The target was an ABC transporter domain-containing protein from Pseudoclostridium thermosuccinogenes, possibly a single domain of it.

Target sequence: MSLIVDIKKKLKDFKLEVSFESKDGVTALSGSSGSGKSMTLKCIAGIVKPDWGYIELDQKVLFDSDKGINLPPQQRHVGYLFQNYALFPNMTVERNIGCAIRRKNKSETIKEYIKRFRLKGLEKRYPFELSGGQQQRAALARAFASQPEILMLDEPFSALDSYLKRELEQEMIEFLSDFKGVVLFVSHNWDEVLRLCDRVVFISEGKSSTLPDNWGLPGASLPFLS

Starting binder: DEEEEEEKIDIFEEQVLTIAGMIDDEKKELKDLANEFLDKLTKKEIKYEKAEKIIELLLKAVEAEGEDYEKVVEEIRKELND

Modelled complex:
């Protein structure tokens, strides 16, 4: 499965010009704050419309300005995890997961995701009754339960206590190991990128570039580290 | 302040995206209102308190039927136009 992105959009402070291809596995979007990483994700998700360009997932066109194609978010099959997780505070864990499920056998499916994301015993709890790590697992379970073809993780560890971060990274690797689709991972932390990601797309001042294949090996020239 | 406000808006955008996936295809007016709300959130044209209220109303409308649904939809429309 591959994602093709080629978009342009005028913003107040700069022009977004992003072009890349991503395959199955985890692709990092890396770069400084304000470089256009989150805006790129919003364009792919269909939250923000590009001014011009093309977005395709495995031969399905999500956006094409020349052909007037702009699929709404509901038809793009994107799971999006913001850094604040955005659980519905008035819903229990099981209801938060259940709201993402569109197929029959909803009760059985909820039980499956509770088990898979290590949420057993937390089903009836509300988000304010959860630790940060438990909230992350619940939000990720909800994202997976929608059966996305693209999973977007936007700074998923930045709001967490650094003490818990290492363990939650290991859990994330386990959860993603069974995911069959494109994962886009936004992080400014190079150690997270090295541990979690298979590819890197660098975004600087609204423009994308790809790192060389040896980006994780000694001696690689990495522009954002200088 | 700007970081705190931007963080709150990101939360609301994710919540609205999730709600949009919950709306039955037959509830076209609710889908249109959710999209209008998302557009205003992205453009930062809605204050925190109003956005929070609209999200609660959207969640009610997803589960509502008949006259209750129509009342909640009208309330959402008023809040978006206020």
């Amino acid at each position: 499965m591959s994602l093709i992105v080629d978009i342009k959009k005028k913003l107040k402070d700069f022009k977004l010009e992003v072009s890349f291809e991503s395959k199955d596995g985890v692709t990092a979007l890396s770069g400084s704050s304000g470089s256009g990483k989150s805006m790129t994700l919003k364009c792919i998700a269909g939250i923000v419309k590009p001014d011009w360009g093309y977005i395709e997932l495995d031969q399905k066109v999500l956006f094409d300005s020349d052909k007037g194609i702009n699929l709404p978010p509901q038809q793009r099959h994107v799971g999006y995890l913001f850094q604040n997780y955005a659980l519905f505070p008035n819903m229990t864990v099981e209801r938060n997961i259940g709201c993402a499920i569109r197929r029959k056998n909803k009760s059985e499916t909820i039980k499956e995701y509770i088990k898979r994301f290590r949420l057993k015993g937390l089903e009836k709890r509300y988000p304010f009754e959860l630790s940060g790590g438990q909230q992350q697992r619940a939000a990720l379970a909800r994202a997976f339960a929608s059966q996305p073809e693209i999973l977007m993780l936007d700074e998923p560890f930045s709001a967490l206590d650094s003490y818990l971060k290492r363990e939650l990274e290991q859990e994330m690797i386990e959860f993603l190991s069974d995911f069959k689709g494109v994962v886009l991972f936004v992080s400014h932390n190079w150690d997270e990128v090295l541990r979690l990601c298979d590819r890197v797309v660098f975004i600087s001042e609204g423009k994308s570039s790809t790192l060389p294949d040896n980006w994780g090996l000694p001696g690689a020239s990495l522009p954002f580290l200088s | 302040d700007e970081e705190e406000e931007e963080e709150k808006i990101d939360i609301f955008e994710e919540q609205v995206l999730t709600i949009a996936g919950m709306i039955d295809d037959e509830k076209k007016e609710l889908k249109d209102l959710a999209n209008e709300f998302l557009d205003k959130l992205t453009k930062k044209e809605i204050k925190y308190e109003k956005a929070e209220k609209i999200i609660e109303l959207l969640l009610k409308a997803v589960e509502a039927e008949g006259e209750d649904y129509e009342k909640v939809v009208e309330e959402i429309r008023k809040e978006l136009n206020d």

All structures and effects on binding described here were computed rather than measured.

## Leu38Ile and Leu59Phe

Combining Leu38Ile and Leu59Phe was predicted to impair binding. In the starting binder, Leu38 on helix 2 rested against target Ile47, and Leu59 on helix 3 against target Phe88 and Met91. The variant could not be placed reliably, so it was unclear which replacement had disturbed these hydrophobic contacts.

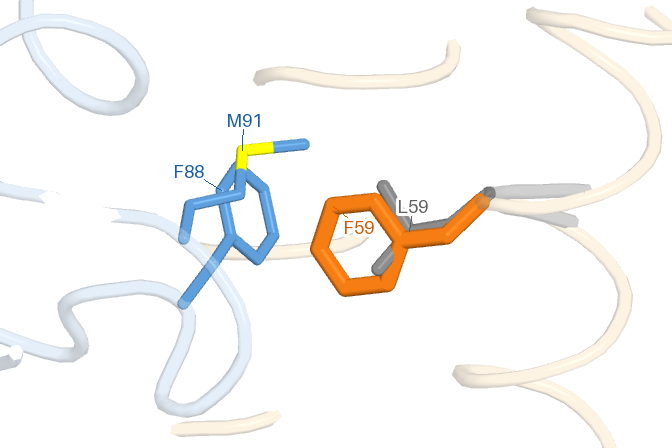
Leu59Phe laid onto the earlier pose near target Phe88 and Met91, with the old side chain gray, the new one orange and target residues blue. Each close-up shows one of several predicted models, with close polar atoms joined by dashes; the discussion ignores those that don't recur across predictions.

## Leu38Ser

The Leu38Ser variant was expected to be a weaker binder. No dependable binding mode emerged. Serine is small and polar, and probably could not cover target Ile47 as leucine had.

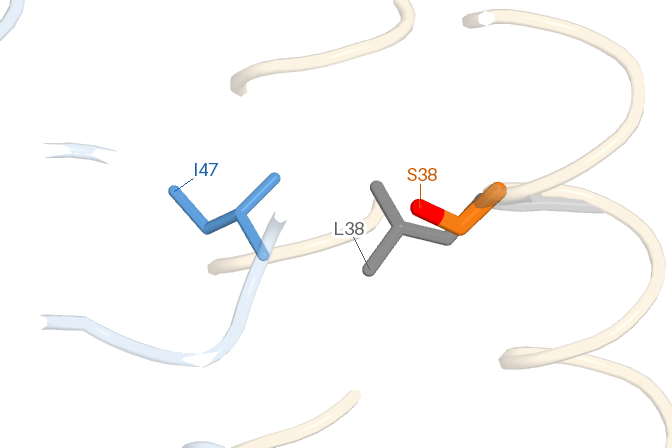
Leu38Ser beside target Ile47.

## Glu13Asp and Glu14Pro

Together, Glu13Asp and Glu14Pro left predicted binding about unchanged. On binder helix 1, Glu13 had formed a salt bridge with target Lys42. Glu14 had formed one with target Arg142, hydrogen-bonded to the Phe82 backbone and contacted Leu81, Phe82 and Ala86. The variant sat differently, with Asp13 grazing target Cys99 and Pro14 against Ala100, so the tie did not show that the old contacts were dispensable. The starting design remained the baseline.

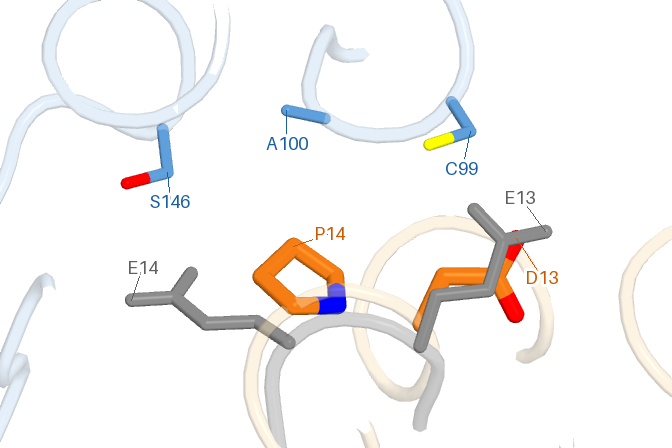
Glu14Pro and Glu13Asp near target Cys99, Ala100 and Ser146, with the old binder laid onto the new pose.

## Glu14Arg and Glu63Val

Glu14Arg with Glu63Val was expected to reduce affinity. The variant had no convincing placement. Both replacements removed an acidic partner of a target arginine: Glu14 had paired with Arg142, and Glu63, on helix 3, with Arg95. Arg14 may also have been repelled by Arg142, though the two effects could not be separated.

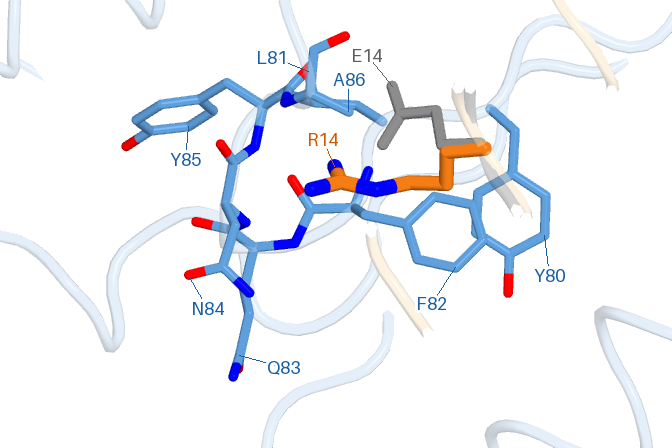
Glu14Arg laid onto the earlier pose, beside target residues Tyr80 through Ala86.

## Leu17Phe

Leu17Phe was predicted to improve binding. From helix 1, leucine had contacted target Ile47, Pro73 and Tyr80. Phenylalanine kept these and also reached Ala45, Val78 and Phe82, suggesting that its ring filled a hydrophobic pocket more completely. Binder Glu14 also gained a hydrogen bond to target Asn84. This variant became the baseline.

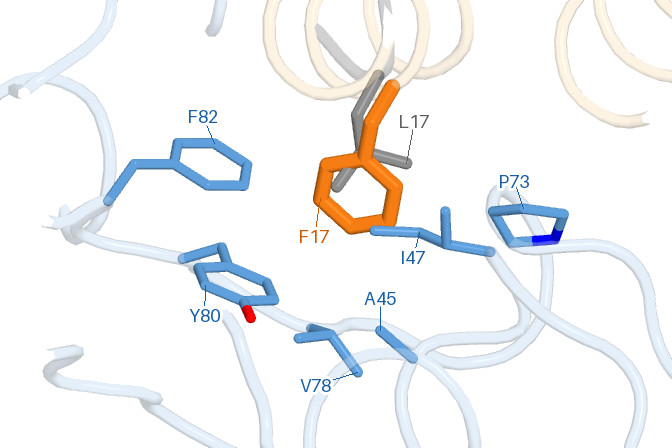
Leu17Phe among target Ala45, Ile47, Pro73, Val78, Tyr80 and Phe82.

## Glu14Lys and Ile23Lys

The variant carrying Glu14Lys and Ile23Lys was expected to be a much weaker binder. In the baseline, Glu14 touched target Phe82 and hydrogen-bonded to Asn84, while the backbone of Ile23, in the loop after helix 1, bonded to target Arg102. No reliable complex was obtained with the lysines. Added positive charge plausibly suited neither site on a surface bearing Lys42, Arg102 and Arg142.

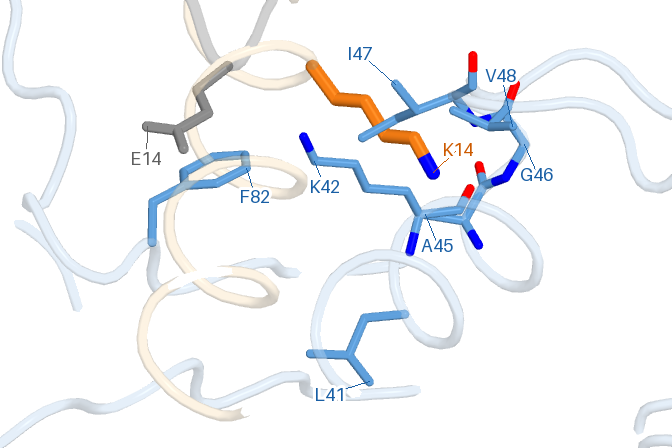
Glu14Lys laid onto the earlier pose, near target Lys42, Ile47, Phe82 and neighboring residues.

## Glu14Gln and Thr42Val

Glu14Gln and Thr42Val were jointly expected to enhance affinity. Gln14 kept the contact with target Phe82 and the hydrogen bond to Asn84, and added Ala86. On binder helix 2, Val42 lay against target Ile47 and Val48, as threonine had. Removing a charge at one site and a hydroxyl at the other may have made both easier to bury, but neither was tested alone. Both passed into the baseline.

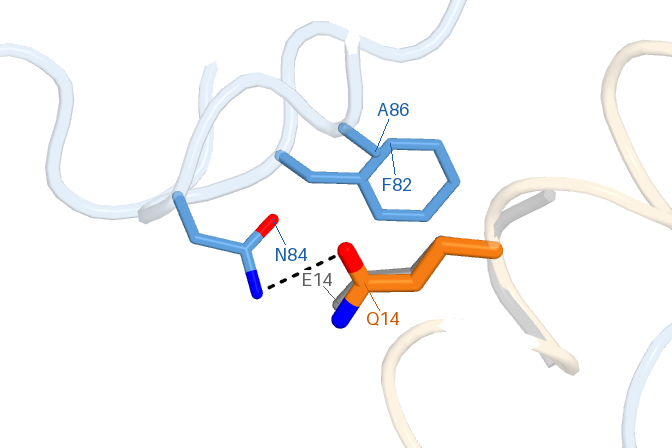
Glu14Gln with target Phe82, Asn84 and Ala86.

## Met22Leu and Ile23Gln

Predicted binding was impaired by Met22Leu with Ile23Gln. Leu22, at the end of helix 1, still met target Cys99, which Gln23 only brushed. However, both positions lost their backbone hydrogen bonds to target Arg102, and binder Ala20 left target Gln74. New contacts from binder Val62 and Glu63 to target Met91 apparently did not compensate.

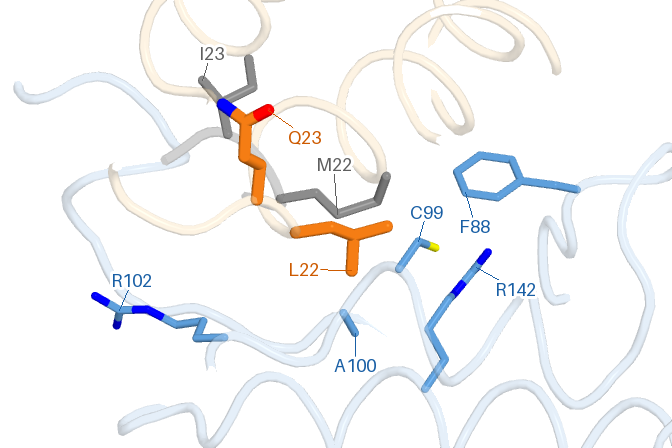
Met22Leu and Ile23Gln near target Phe88, Cys99, Ala100, Arg102 and Arg142.

## Ala34Leu and Asn35Phe

Ala34Leu and Asn35Phe, both on helix 2, gave what was expected to be a weaker binder. Position 34 had no lasting target contact before or after. Phe35 lay against target Pro72, Pro73 and Gln74, but could not make asparagine's hydrogen bond to Gln74, and binder Ala20 lost touch with that residue too. The added nonpolar contact may have been worth less than what it displaced.

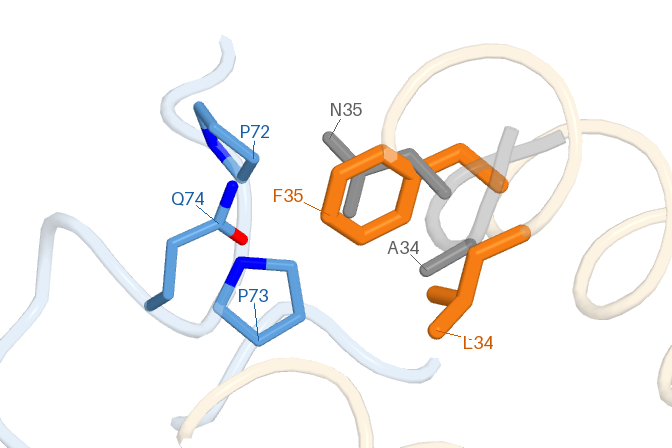
Asn35Phe and Ala34Leu near target Pro72, Pro73 and Gln74.

## Ile19Leu and Asn35Tyr

Ile19Leu with Asn35Tyr was expected to reduce affinity sharply. Position 19, on helix 1, stayed against target Phe88. Tyr35 touched target Pro73 and Gln74 without the former hydrogen bond. Binder Gln15 lost target Phe88 and Ala20 lost Gln74. Binder Met22 gained target Ala100, but binder Lys31 came close to the like-charged target Arg102. The result again suggested that a ring suited position 35 poorly, although Leu19 may have contributed.

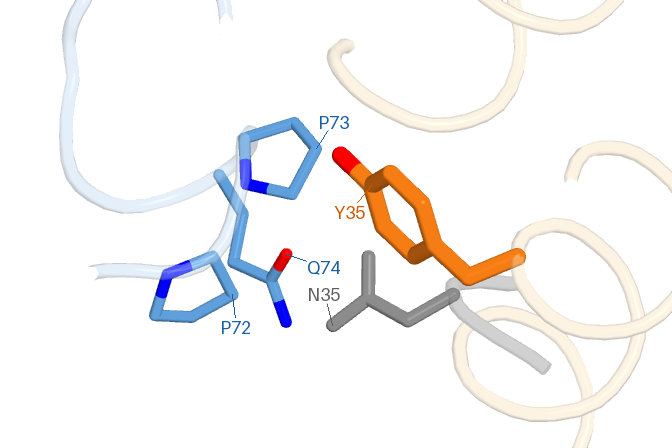
Asn35Tyr beside target Pro72, Pro73 and Gln74.

## Ala20Leu and Lys31Leu

With Ala20Leu and Lys31Leu, the design was expected to be a stronger binder. On helix 1, Leu20 extended alanine's contact with target Gln74 to Pro73. On helix 2, Leu31 rested on Gln74 as lysine had. Better coverage of this patch, less positive charge near target Arg102, or both could explain the gain. The pair was carried forward in the baseline.

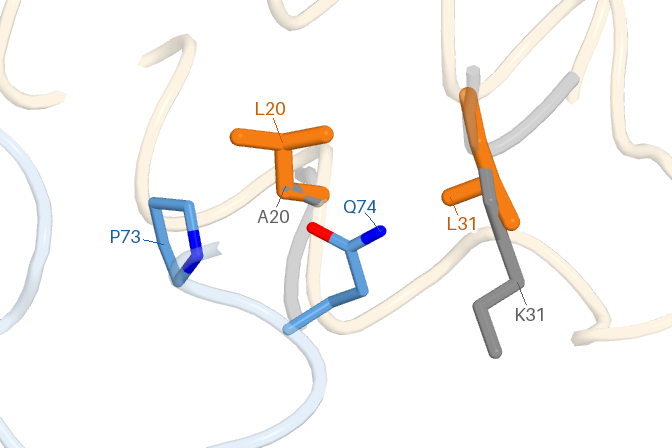
Ala20Leu and Lys31Leu beside target Pro73 and Gln74.

## Phe12Asn and Tyr48Pro

Phe12Asn and Tyr48Pro made no appreciable difference to predicted binding. Neither position, on helices 1 and 3 respectively, touched the target consistently in either design, which probably explained the tolerance. The baseline was kept.

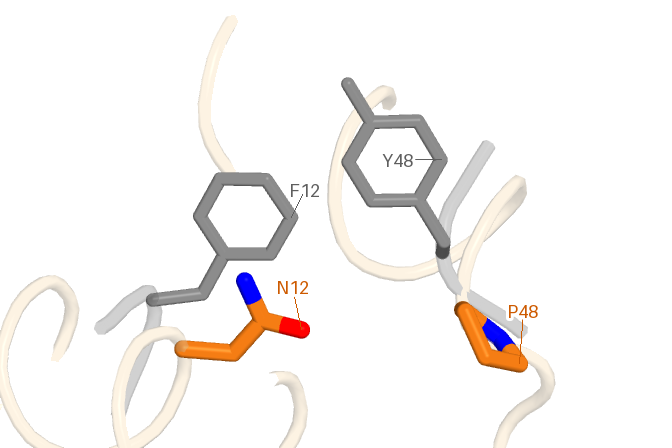
Phe12Asn and Tyr48Pro, with no target residue close enough to be drawn.

## Leu59Phe

Leu59Phe alone was expected to leave affinity about the same. The ring stayed on target Phe88 and exchanged Met91 for Pro89 and Asn90, while binder Met22 gained target Ala100 and Arg142. Leucine was retained. This tolerance hinted that Leu38Ile, or the pairing, had hurt the first variant, although the baseline had since changed.

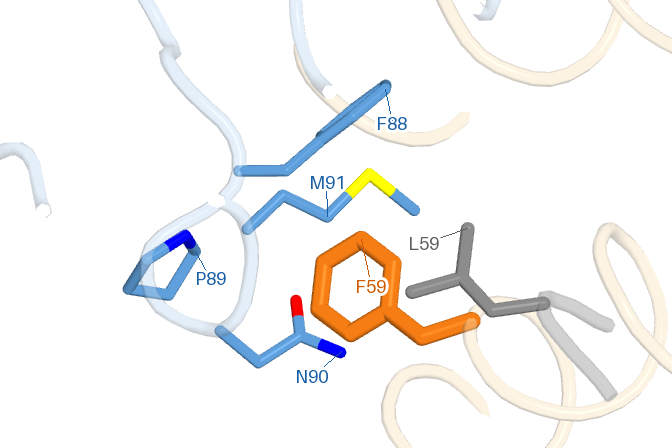
Leu59Phe near target Phe88, Pro89, Asn90 and Met91.

## Leu59Ile and Val72Ile

The variant with Leu59Ile and Val72Ile was predicted to bind about as well as the baseline. Ile59 kept target Phe88 but lost Met91, suggesting that the latter contact mattered little. Position 72, on helix 4, had no persistent target contact with either side chain. Neither replacement was adopted.

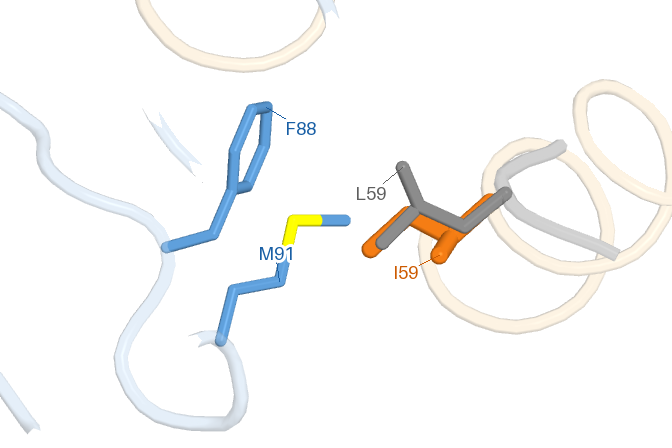
Leu59Ile beside target Phe88 and Met91.

## Leu20Trp and Leu59Arg

Leu20Trp combined with Leu59Arg was predicted to impair binding severely. No trustworthy placement was found. Tryptophan may have been too large for the spot Leu20 occupied against target Pro73 and Gln74, while arginine put a charge where Leu59 had met the nonpolar target Phe88 and Met91. Either could have been responsible.

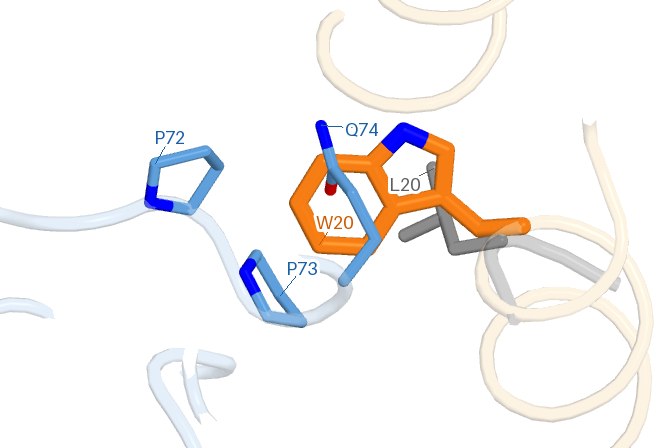
Leu20Trp laid onto the earlier pose, near target Pro72, Pro73 and Gln74.

## Ile11Leu

Expected affinity was essentially unchanged by Ile11Leu. This helix 1 side chain moved from target Asn84 to Ala86, apparently trading one contact for a comparable one. The baseline kept isoleucine.

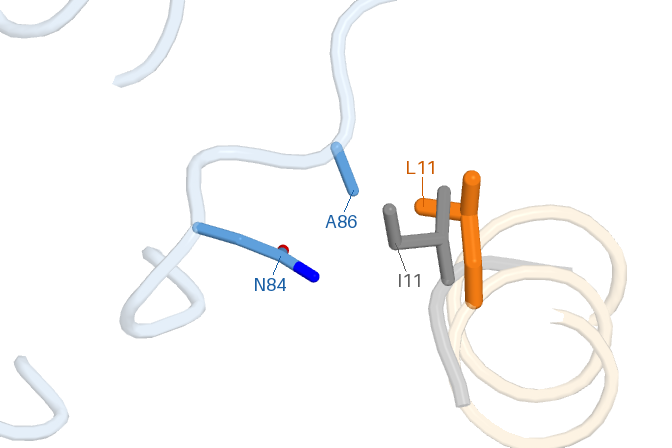
Ile11Leu near target Asn84 and Ala86.

## Leu59Ile and Glu63Tyr

Leu59Ile with Glu63Tyr was expected to be neither a stronger nor a weaker binder. Ile59 again touched only target Phe88. Tyr63 gave up the salt bridge to target Arg95 and merely skimmed Arg95 and Cys99, so that charge pair seemed dispensable here. The baseline stood.

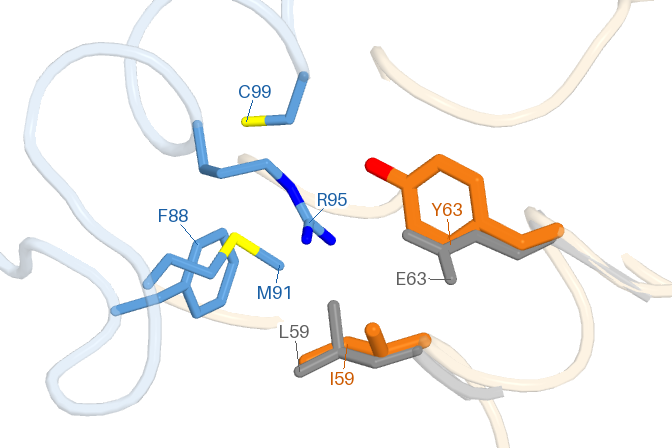
Leu59Ile and Glu63Tyr near target Phe88, Met91, Arg95 and Cys99.

## What the predictions favored

The best design carried Glu14Gln, Leu17Phe, Ala20Leu, Lys31Leu and Thr42Val. It had a confidently modelled interface and was expected to be a far stronger binder than the starting design.

Final binder: DEEEEEEKIDIFEQQVFTILGMIDDEKKELLDLANEFLDKLVKKEIKYEKAEKIIELLLKAVEAEGEDYEKVVEEIRKELND

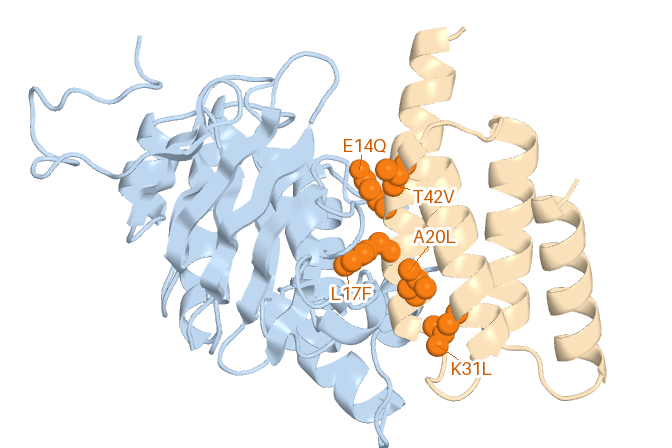
The final complex, with the target pale blue, the binder pale orange and side chains that differ from the start as orange spheres.

The predictions favored an interface centered on binder helix 1. Phenylalanine at position 17, the only gain traced to a single replacement, filled the target pocket formed by Ala45, Ile47, Pro73, Val78, Tyr80 and Phe82. Leu38 and Val42 supplied nonpolar cover for target Ile47. Binder Gln15, Thr18, Ile19, Met22 and Leu59 surrounded target Phe88, and position 59 accepted leucine, isoleucine or phenylalanine. Around target Pro73 and Gln74, the preferred arrangement was leucine at binder positions 20 and 31 with a hydrogen-bonding asparagine at 35.

Neutral glutamine suited binder position 14, beside target Phe82 and Ala86, and Glu13 paired with target Lys42. Target Arg102 was held by the backbone of binder Gly21 and Ile23 and by salt bridges from Asp24 and Asp25. Binder positions 11 and 63 allowed some variation.

The predictions disfavored serine at binder position 38. With less certainty, because these replacements came in pairs, they also argued against positive charge at 14, 23 or 59, aromatic rings at 35, tryptophan at 20, and changes at 22 and 23 that loosened the hold on target Arg102.